# Fitting a nanobody to the DNA relaxase MbeA

A surface that mixes charge, hydrocarbon and exposed backbone asks several things of a binder at once. The site considered here, on the bacterial DNA relaxase MbeA, combined a helical stretch with neighboring loops. Its charged and polar groups needed partners wherever water was displaced, while its nonpolar side chains and glycines called for a close fit.

Target sequence: MIVKIHSRGAGSGSGPVDYLLGKDRQRSDARVLRGDAERTRELIDGCDFARAYTSGVLSFQEADIAEPEKARLMDEWEQTLMTGLDKDQYACLWVEHQDKGRLELNFVIPNIELQSGKRLQPYFDRADRPRVNAWQTLTNDRLGAIRDRIPPPAYAGQ

Starting nanobody (VHH) sequence: QVQLQQSGGGLVQAGGSLRLSCAASGRTSSSYAMGWFRQAPGKEREFVGGIILVLDTTTYADSVRGRFTISRDDAKATVYLQMNSLKPEDTAVYYCATGKLSNFFSGDPSKIIWGQGTQVTVSS

Modelled complex:
């Protein structure tokens, strides 16, 4: 499993949501696991920031994993990324892709803290990369993927 | 442009209740939050409470938490402020407001759409 946090985050909420689900919401092999696509788009469009969202992917070598493991990974990733925030302080859309024959768990987070309306910055590469890399390593040990591979480069800020 | 029409308000004794209404009409494309600010004589306008429309979640200033409640009626495009256990310190002009999330909660008056205001007077 490799964590990648995208460098993009400007523009309207339709950009990331339409990419993940299609403009007609009928993208093949795409499934919403958590959150709401239209609420995520509206929250992003409700921001008056230069960077209105943060997005990324958990990319797997496996074609799939168990549903309880997906839930665990989404919970752990949110806790790793949004350390110190309660779930009612942020929104996170999760969309599964399997169209390339391997599992991808995509996330989109509006860059707004929902109780204060202040800007949220879920990821700052210089400060957060070591924590993200540590979580990726521990997760790969648990998934058993490391025994079949050289450990991947754990640098998601490309 | 969105237009806000306020109703309710008036004179009430301490411990009493009032309900304010704010009806939105026109273009609502920039209305992501709605709620109330208030301004007492000689003071700056302060946040009272607001709702994030897409989430239906509410936030309140500490001074009114537990006493004031925001609700909505989507069919009427209307948001309500139920004010209970009113105190003389709640005496102010109450302004309904709407805008983008960051502008509304930061209180930037130049980027917010305001209602006309309604007087609330709480006598002791």
């Amino acid at each position: 499993m490799i964590v990648k946090i995208h460098s993009r985050g400007a523009g309207s909420g339709s950009g990331p949501v339409d990419y993940l689900l299609g403009k007609d919401r009928q993208r093949s092999d795409a499934r919403v696991l958590r959150g709401d696509a239209e609420r995520t788009r509206e929250l992003i469009d409700g921001c008056d920031f230069a960077r209105a969202y943060t997005s990324g992917v958990l990319s797997f070598q496996e074609a799939d994993i168990a549903e309880p493991e997906k839930a665990r990974l989404m919970d752990e990733w949110e806790q790793t990324l949004m350390t110190g925030l309660d779930k009612d302080q942020y929104a996170c859309l999760w969309v599964e892709h399997q169209d390339k024959g391997r599992l991808e768990l995509n996330f989109v987070i509006p860059n707004i803290e929902l109780q204060s309306g202040k800007r949220l910055q879920p990821y700052f590469d210089r400060a957060d990369r070591p924590r993200v890399n540590a979580w990726q390593t521990l997760t790969n040990d648990r998934l058993g993927a490391i025994r079949d591979r050289i450990p991947p480069p754990a640098y998601a800020g490309q | 442009q969105v237009q806000l029409q306020q109703s309710g308000g008036g004179l009430v004794q301490a411990g009493g209740s009032l309900r304010l209404s704010c009806a939105a009409s026109g273009r609502t494309s920039s209305s992501y939050a709605m709620g109330w600010f208030r301004q007492a004589p000689g003071k700056e306008r302060e946040f009272v409470g607001g709702i994030i429309l897409v989430l239906d979640t509410t936030t309140y200033a500490d001074s009114v938490r537990g006493r004031f409640t925001i609700s909505r009626d989507d069919a009427k495009a209307t948001v309500y402020l139920q004010m209970n256990s009113l105190k003389p310190e709640d005496t102010a002009v109450y302004y309904c407001a709407t805008g983008k999330l960051s502008n509304f909660f930061s209180g930037d008056p130049s980027k917010i759409i305001w209602g006309q205001g309604t007087q609330v007077t709480v006598s002791s």

All structures were modelled, and every effect on binding was a computed judgment of the predicted interface rather than a measurement. Residues are numbered sequentially along each chain, not by an antibody scheme, and mutations always refer to the nanobody.

In the starting model, the nanobody's three binding loops shared the site. CDR1 lay against the target helix at E42, D45 and G46. CDR2 covered target R39, E42, L43 and L114 and reached Q115. CDR3 spanned target G46, D48 and F49 and the loop carrying I112, S116 and G117. Each variant was built on the best design so far and compared with it.

## 1. V54H, T59H and F105K

When V54H and T59H in CDR2 were applied with F105K in CDR3, contact with the target was predicted to weaken greatly. V54 had rested against target R39, E42 and L43, T59 had hydrogen-bonded to the backbone of target Q115, and F105 had covered target S116 and G117. The variant could not be placed reliably on the target. Exchanging two nonpolar contacts for polar ones while enlarging a hydrogen-bonding residue offered several possible causes, and the starting design was retained.

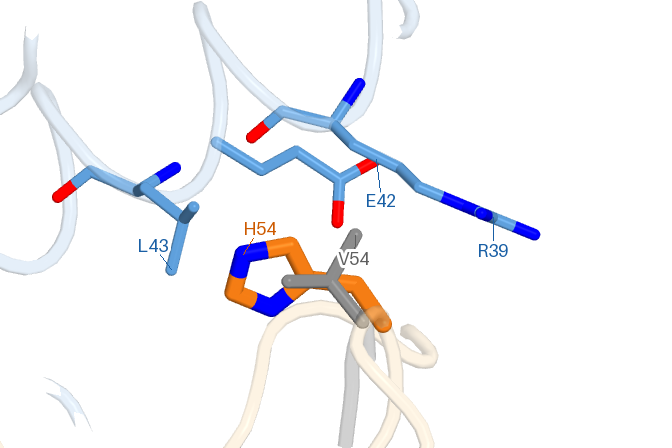
V54H is shown with the variant laid onto the earlier pose, the old side chain in gray, the new one in orange, and target R39, E42 and L43 in blue. In every panel, a dashed line is a polar contact in that particular model; the discussion ignores those that don't recur across predictions.

## 2. Y32T

Variant Y32T, in CDR1, was annotated as roughly preserving predicted affinity. The tyrosine had lain across target E42, D45 and G46, whereas the shorter threonine only grazed E42 and G46. In CDR3, S102 gained a backbone hydrogen bond with target G46 as L101 lost its packing there. The aromatic ring therefore seemed dispensable, but without a gain the mutation was not kept.

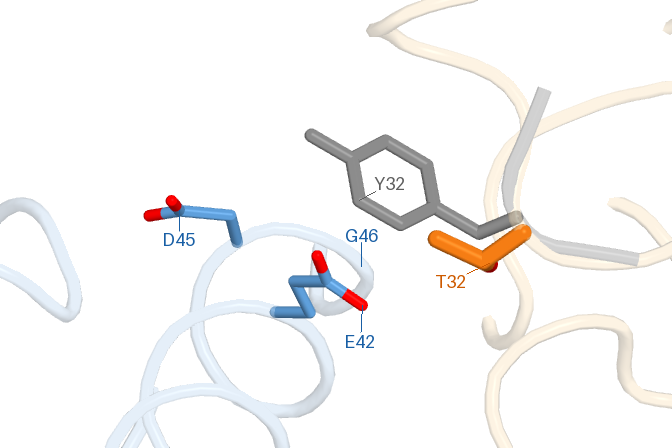
Y32T is shown beside target E42, D45 and G46.

## 3. K100N, S102L and F105S

Together, the CDR3 mutations K100N, S102L and F105S made predicted binding much weaker. K100 had touched target G46, while S102 had hydrogen-bonded to the backbone of target D48 and nestled against F49. No dependable binding mode emerged. Leucine has no hydroxyl to offer at 102, and serine at 105 would cover little of target S116 and G117, though neither effect was isolated. The variant was discarded.

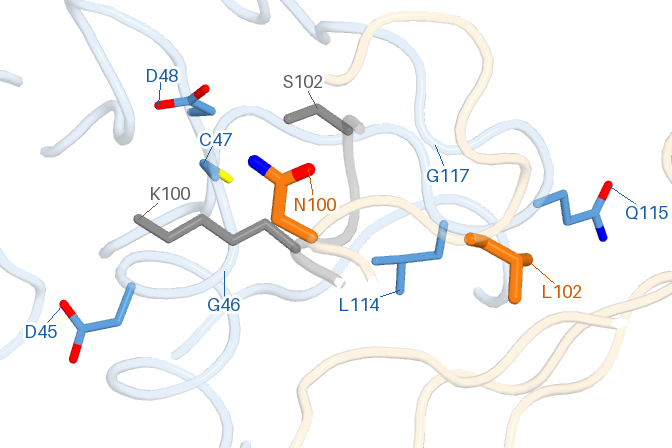
S102L and K100N are superimposed on the earlier pose near target D45, G46, C47 and D48.

## 4. L55P

With L55P applied in CDR2, the interface was expected to weaken sharply. The leucine had bridged target L43 and L114, joining nonpolar surfaces on the helix and the loop. With proline, the position of the nanobody became uncertain. Proline has less reach, lacks a backbone NH and restricts the chain, so lost packing, a distorted CDR2 or both could explain the result. L55 was retained.

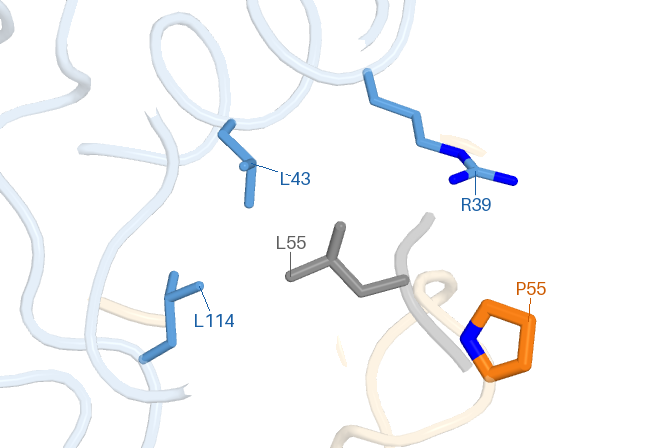
L55P is overlaid on the earlier pose beside target R39, L43 and L114.

## 5. I52L, V54Y and S102D

The variant combining I52L and V54Y in CDR2 with S102D in CDR3 was classed as strongly lowering predicted affinity. I52 had only brushed target L43 and L114, and no trustworthy arrangement was found after the changes. Tyrosine may have been too large for the space V54 occupied against the target helix. Aspartate at 102 also brought a negative charge toward target D48, where repulsion was plausible. None of the three was kept.

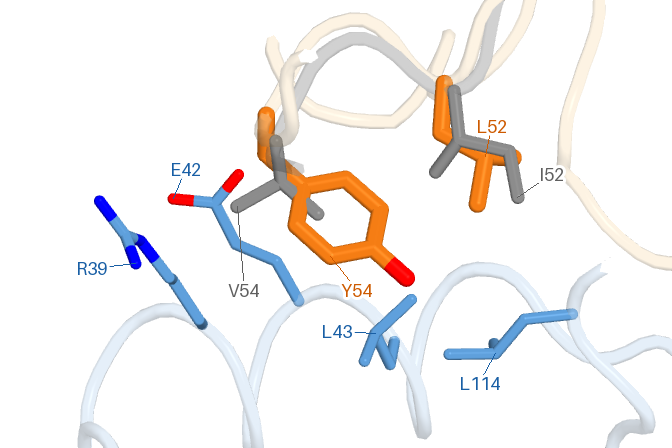
V54Y and I52L are laid onto the earlier pose with target R39, E42, L43 and L114.

## 6. T59S, S102Y and F105L

T59S in CDR2, with S102Y and F105L in CDR3, made computed binding far weaker. The model gave no convincing placement from which to read new contacts. Serine retained a hydroxyl that might reach target Q115, and leucine remained nonpolar opposite target S116 and G117. The most drastic change was a tyrosine in the small space beside target D48 and F49, making it a suspect, although not an established cause. The starting design remained the best so far.

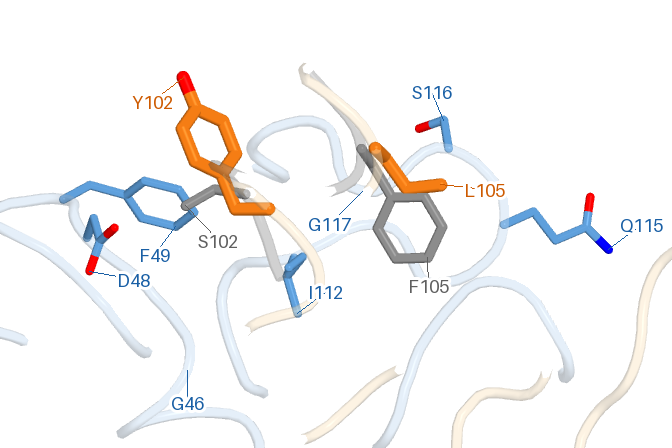
S102Y and F105L appear with target D48, F49, S116 and G117.

## 7. S102P

When S102P alone was applied in CDR3, the predicted association weakened greatly. The serine's hydrogen bond to the target D48 backbone and its fit against F49 gave way to an unresolved binding mode. Proline can donate no hydrogen bond and constrains the loop, either of which could have mattered. This single mutation showed that position 102 was sensitive in its own right, and serine stayed.

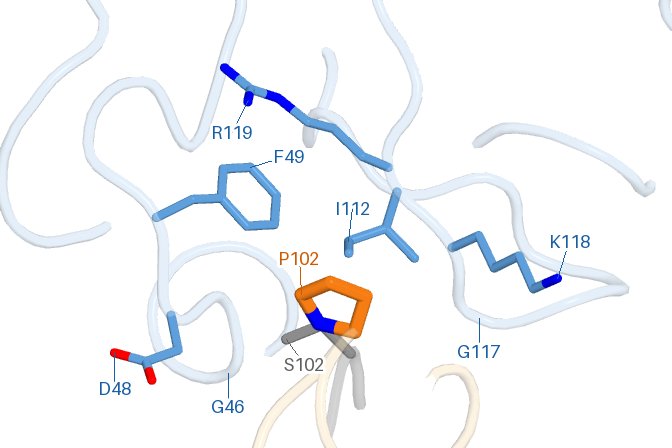
S102P is shown near target G46, D48 and F49.

## 8. S106R

Variant S106R, in CDR3, was annotated as enhancing predicted affinity. Neither the serine nor the arginine made a persistent contact with the target, so the contacts did not explain the gain. An effect on loop conformation or a longer-range electrostatic effect was conceivable. The variant became the best design so far, and R106 was carried forward.

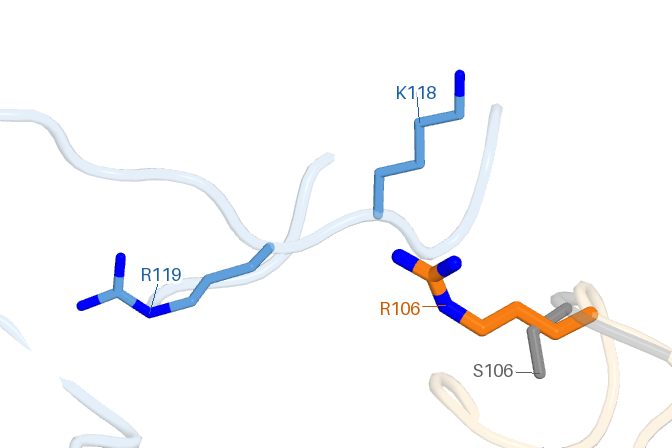
S106R is shown with target K118 and R119.

## 9. Y32K, V54F and F105W

Y32K in CDR1, V54F in CDR2 and F105W in CDR3 jointly made predicted binding much weaker. The original residues had met the target helix and the S116–G117 turn, but the variant had no well-defined position. Lysine might seem suited to target E42 and D45, yet it arrived with two bulkier side chains that may have crowded the interface. The set was rejected, with the individual contributions unknown.

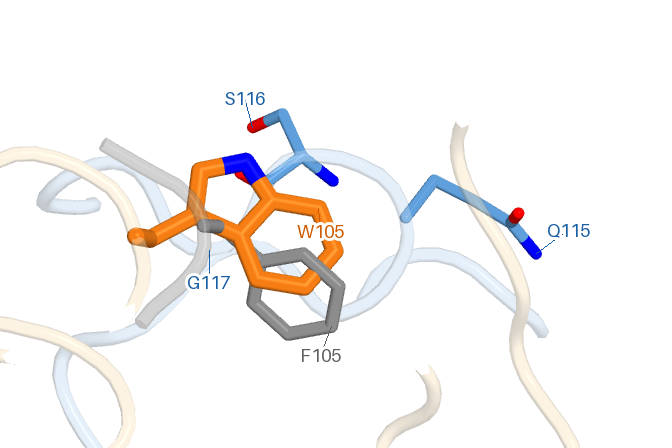
F105W is shown beside target Q115, S116 and G117.

## 10. I52V, V54I and S102N

When I52V and V54I in CDR2 were applied with S102N in CDR3, binding was expected to weaken. I54 kept the contacts with target R39, E42 and L43. N102 kept the hydrogen bond to the target D48 backbone and lay against D48 and F49.

However, V52 no longer reached target L114, against which I52 had packed in the best design so far. Y32 also lost target E42, and F105 lost target S116. These conservative changes preserved the binding mode but apparently loosened its fit, and they were not adopted.

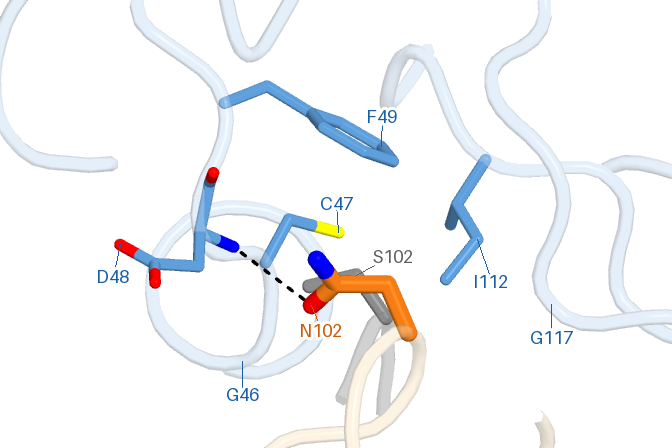
S102N appears among target G46, C47, D48 and F49.

## 11. N103I

Variant N103I, in CDR3, was classed as lowering predicted affinity. The asparagine had hydrogen-bonded to target D48, whereas isoleucine barely reached it. K100 gained a hydrogen bond to the target D45 backbone, and Y32 lost contact with target E42. A hydrocarbon cannot replace an amide as partner to a carboxylate, which probably accounted for the decline. N103 was retained.

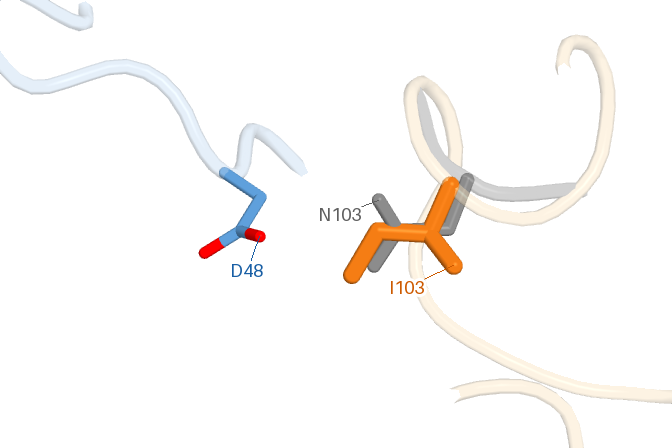
N103I is shown next to target D48.

## 12. Y32R

Y32R in CDR1 made modelled binding weaker. Although target E42 and D45 offered negative charges, arginine formed no lasting contact and gave up the tyrosine's packing along the helix. S31 moved against target E42, while S102 gained a backbone hydrogen bond with target G46 and contact with C47. Since threonine had been tolerated, loss of the ring seemed an insufficient explanation, and the long, charged replacement may itself have fitted poorly. Y32 stayed.

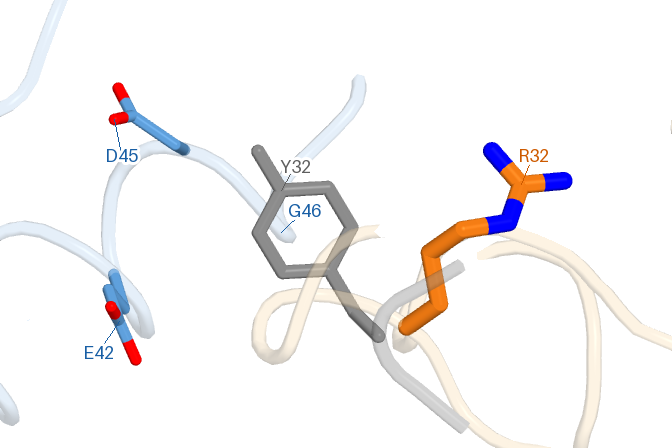
Y32R is shown with target E42, D45 and G46.

## 13. Y32K, V54H and S102H

With Y32K, V54H and S102H applied across the three CDRs, the predicted interaction weakened severely. No reliable complex was obtained. The histidines put rings where compact residues had met target R39, E42 and L43 on one side and D48 and F49 on the other. Crowding was again plausible but could not be separated from the lysine's effect, and the variant was dropped.

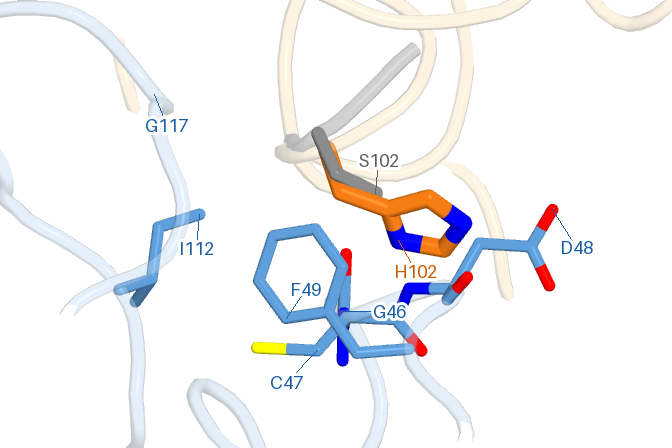
S102H is superimposed on the earlier pose near target G46, D48 and F49.

## 14. L101I

Variant L101I, in CDR3, was annotated as raising predicted affinity. Isoleucine kept the backbone hydrogen bond with target G46 and the packing against G46 and I112, although contact with target L43 lapsed. CDR1 also rearranged: Y32 left the helix, S30 met target E42, and S31 touched target D45 and hydrogen-bonded to the E42 backbone.

Isoleucine branches closer to the backbone than leucine does, which may have seated CDR3 differently while preserving its nonpolar character. This variant, carrying I101 and R106, became the best design so far.

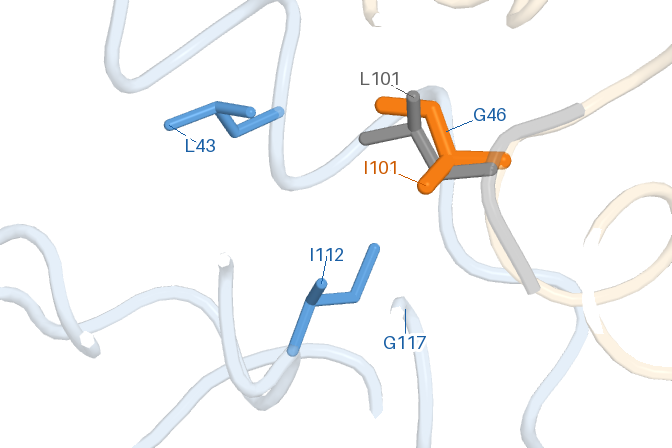
L101I is shown among target L43, G46, I112 and G117.

## 15. F105W

F105W alone, in CDR3, made predicted binding weaker. Tryptophan covered the same target residues as phenylalanine, S116 and G117, while S102 lost a hydrogen bond to the backbone of target G46. The larger ring thus found no new partner and may have displaced the neighboring part of the loop. It was not kept.

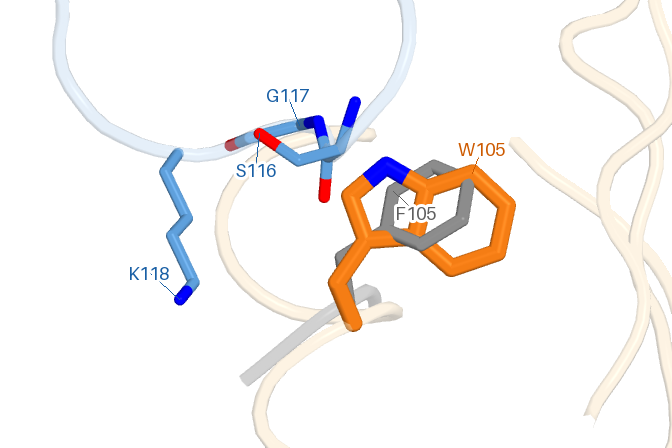
F105W appears with target S116, G117 and K118.

## 16. N103Y

When N103Y was applied in CDR3, contact with the target was predicted to weaken. Tyrosine still leaned against target D48 but lost the asparagine's hydrogen bond. D48 instead gained a hydrogen bond from S102 and a salt bridge with R106, while L55 lost contact with target R39. The new polar contacts evidently did not compensate. As with isoleucine, the result suggested that the small amide suited this position, and N103 stayed.

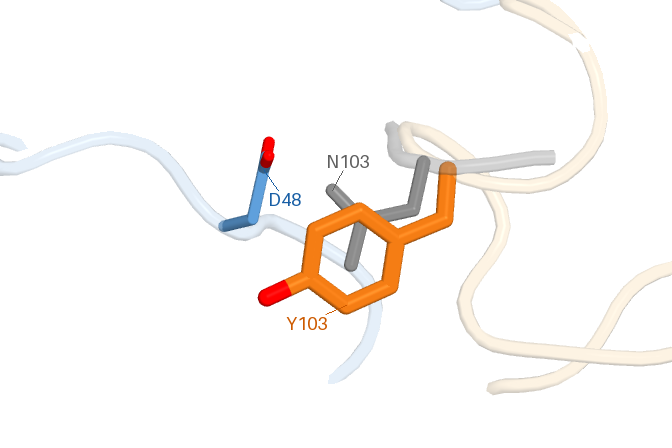
N103Y is shown beside target D48.

## 17. S30N

Variant S30N, in CDR1, was classed as reducing predicted affinity. Serine had touched target E42, but asparagine made no stable contact. S31 lost its hydrogen bond to the target E42 backbone and its contact with D45, and S102 lost its backbone hydrogen bond with target G46. Y32 returned to target E42, D45 and G46. The larger residue seemed to disturb the CDR1 arrangement that had accompanied I101, so S30 was retained.

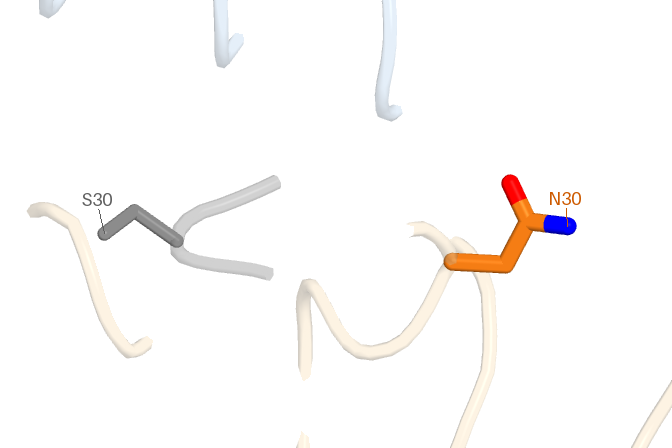
S30N is shown with the old binder laid onto the new pose and no target residue close enough to draw.

## 18. F104V, F105L and D108I

The CDR3 mutations F104V, F105L and D108I together made predicted binding stronger. Leucine at 105 still covered target S116 and G117, while positions 104 and 108 had no consistent target contact before or after. Y32 regained target D45 and G46, and I52 regained target L114. Meanwhile, S30 and S31 lost their contacts with the helix.

The gain may have come from a change in loop shape or charge, but no single mutation could be credited. F105L had also appeared in the unsuccessful sixth variant, illustrating how little a combination reveals about one member. All three mutations were kept.

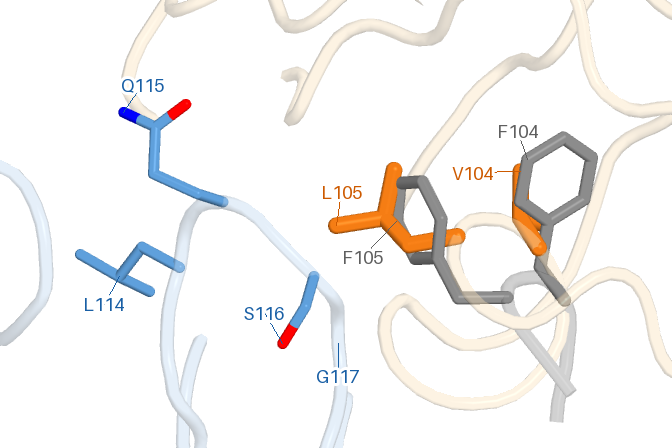
F105L and F104V are shown with target L114, Q115, S116 and G117.

## What the predictions favored

The best design overall carried L101I, F104V, F105L, S106R and D108I, all in CDR3. Its interface was modelled with confidence, and its predicted binding was far better than that of the starting nanobody.

Final sequence: QVQLQQSGGGLVQAGGSLRLSCAASGRTSSSYAMGWFRQAPGKEREFVGGIILVLDTTTYADSVRGRFTISRDDAKATVYLQMNSLKPEDTAVYYCATGKISNVLRGIPSKIIWGQGTQVTVSS

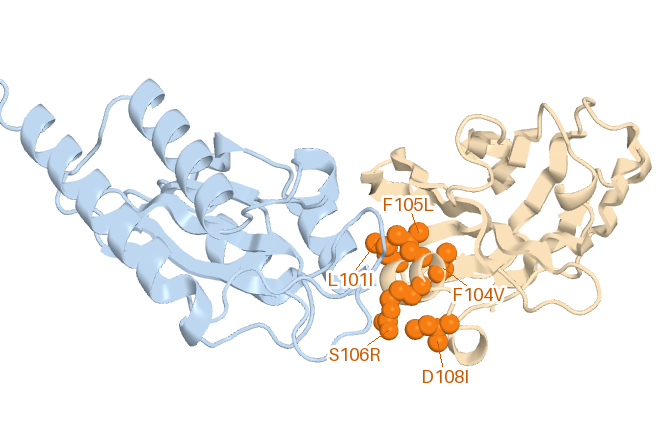
The final complex is shown with the target in pale blue, the nanobody in pale orange, and side chains that differ from the start as orange spheres.

The predictions favored aliphatic side chains over the target's nonpolar patch. I52, V54 and L55 of the nanobody together covered target L43 and L114 and the adjacent R39 and E42. I101 lay against target L43, G46 and I112 and formed a backbone hydrogen bond with G46. On the target loop, T59 hydrogen-bonded to the Q115 backbone, L105 covered S116 and G117, and R106 now rested against G117 and K118.

Around target D48, the models favored small polar residues and a complementary charge. S102 bound its backbone, N103 hydrogen-bonded to it, K111 supplied a salt bridge and K100 packed alongside. CDR1 contacts were more changeable, and position 32 tolerated threonine in place of tyrosine.

The predictions argued against proline at 55 or 102, isoleucine or tyrosine at 103, arginine at 32, asparagine at 30 and tryptophan at 105. Rings at 54 or 102 occurred only in combinations that fared very poorly, which made them suspect without proving them harmful. Overall, the predictions favored a compact nonpolar fit against the helix and loop, with the hydrogen bonds at target G46 and D48 left intact.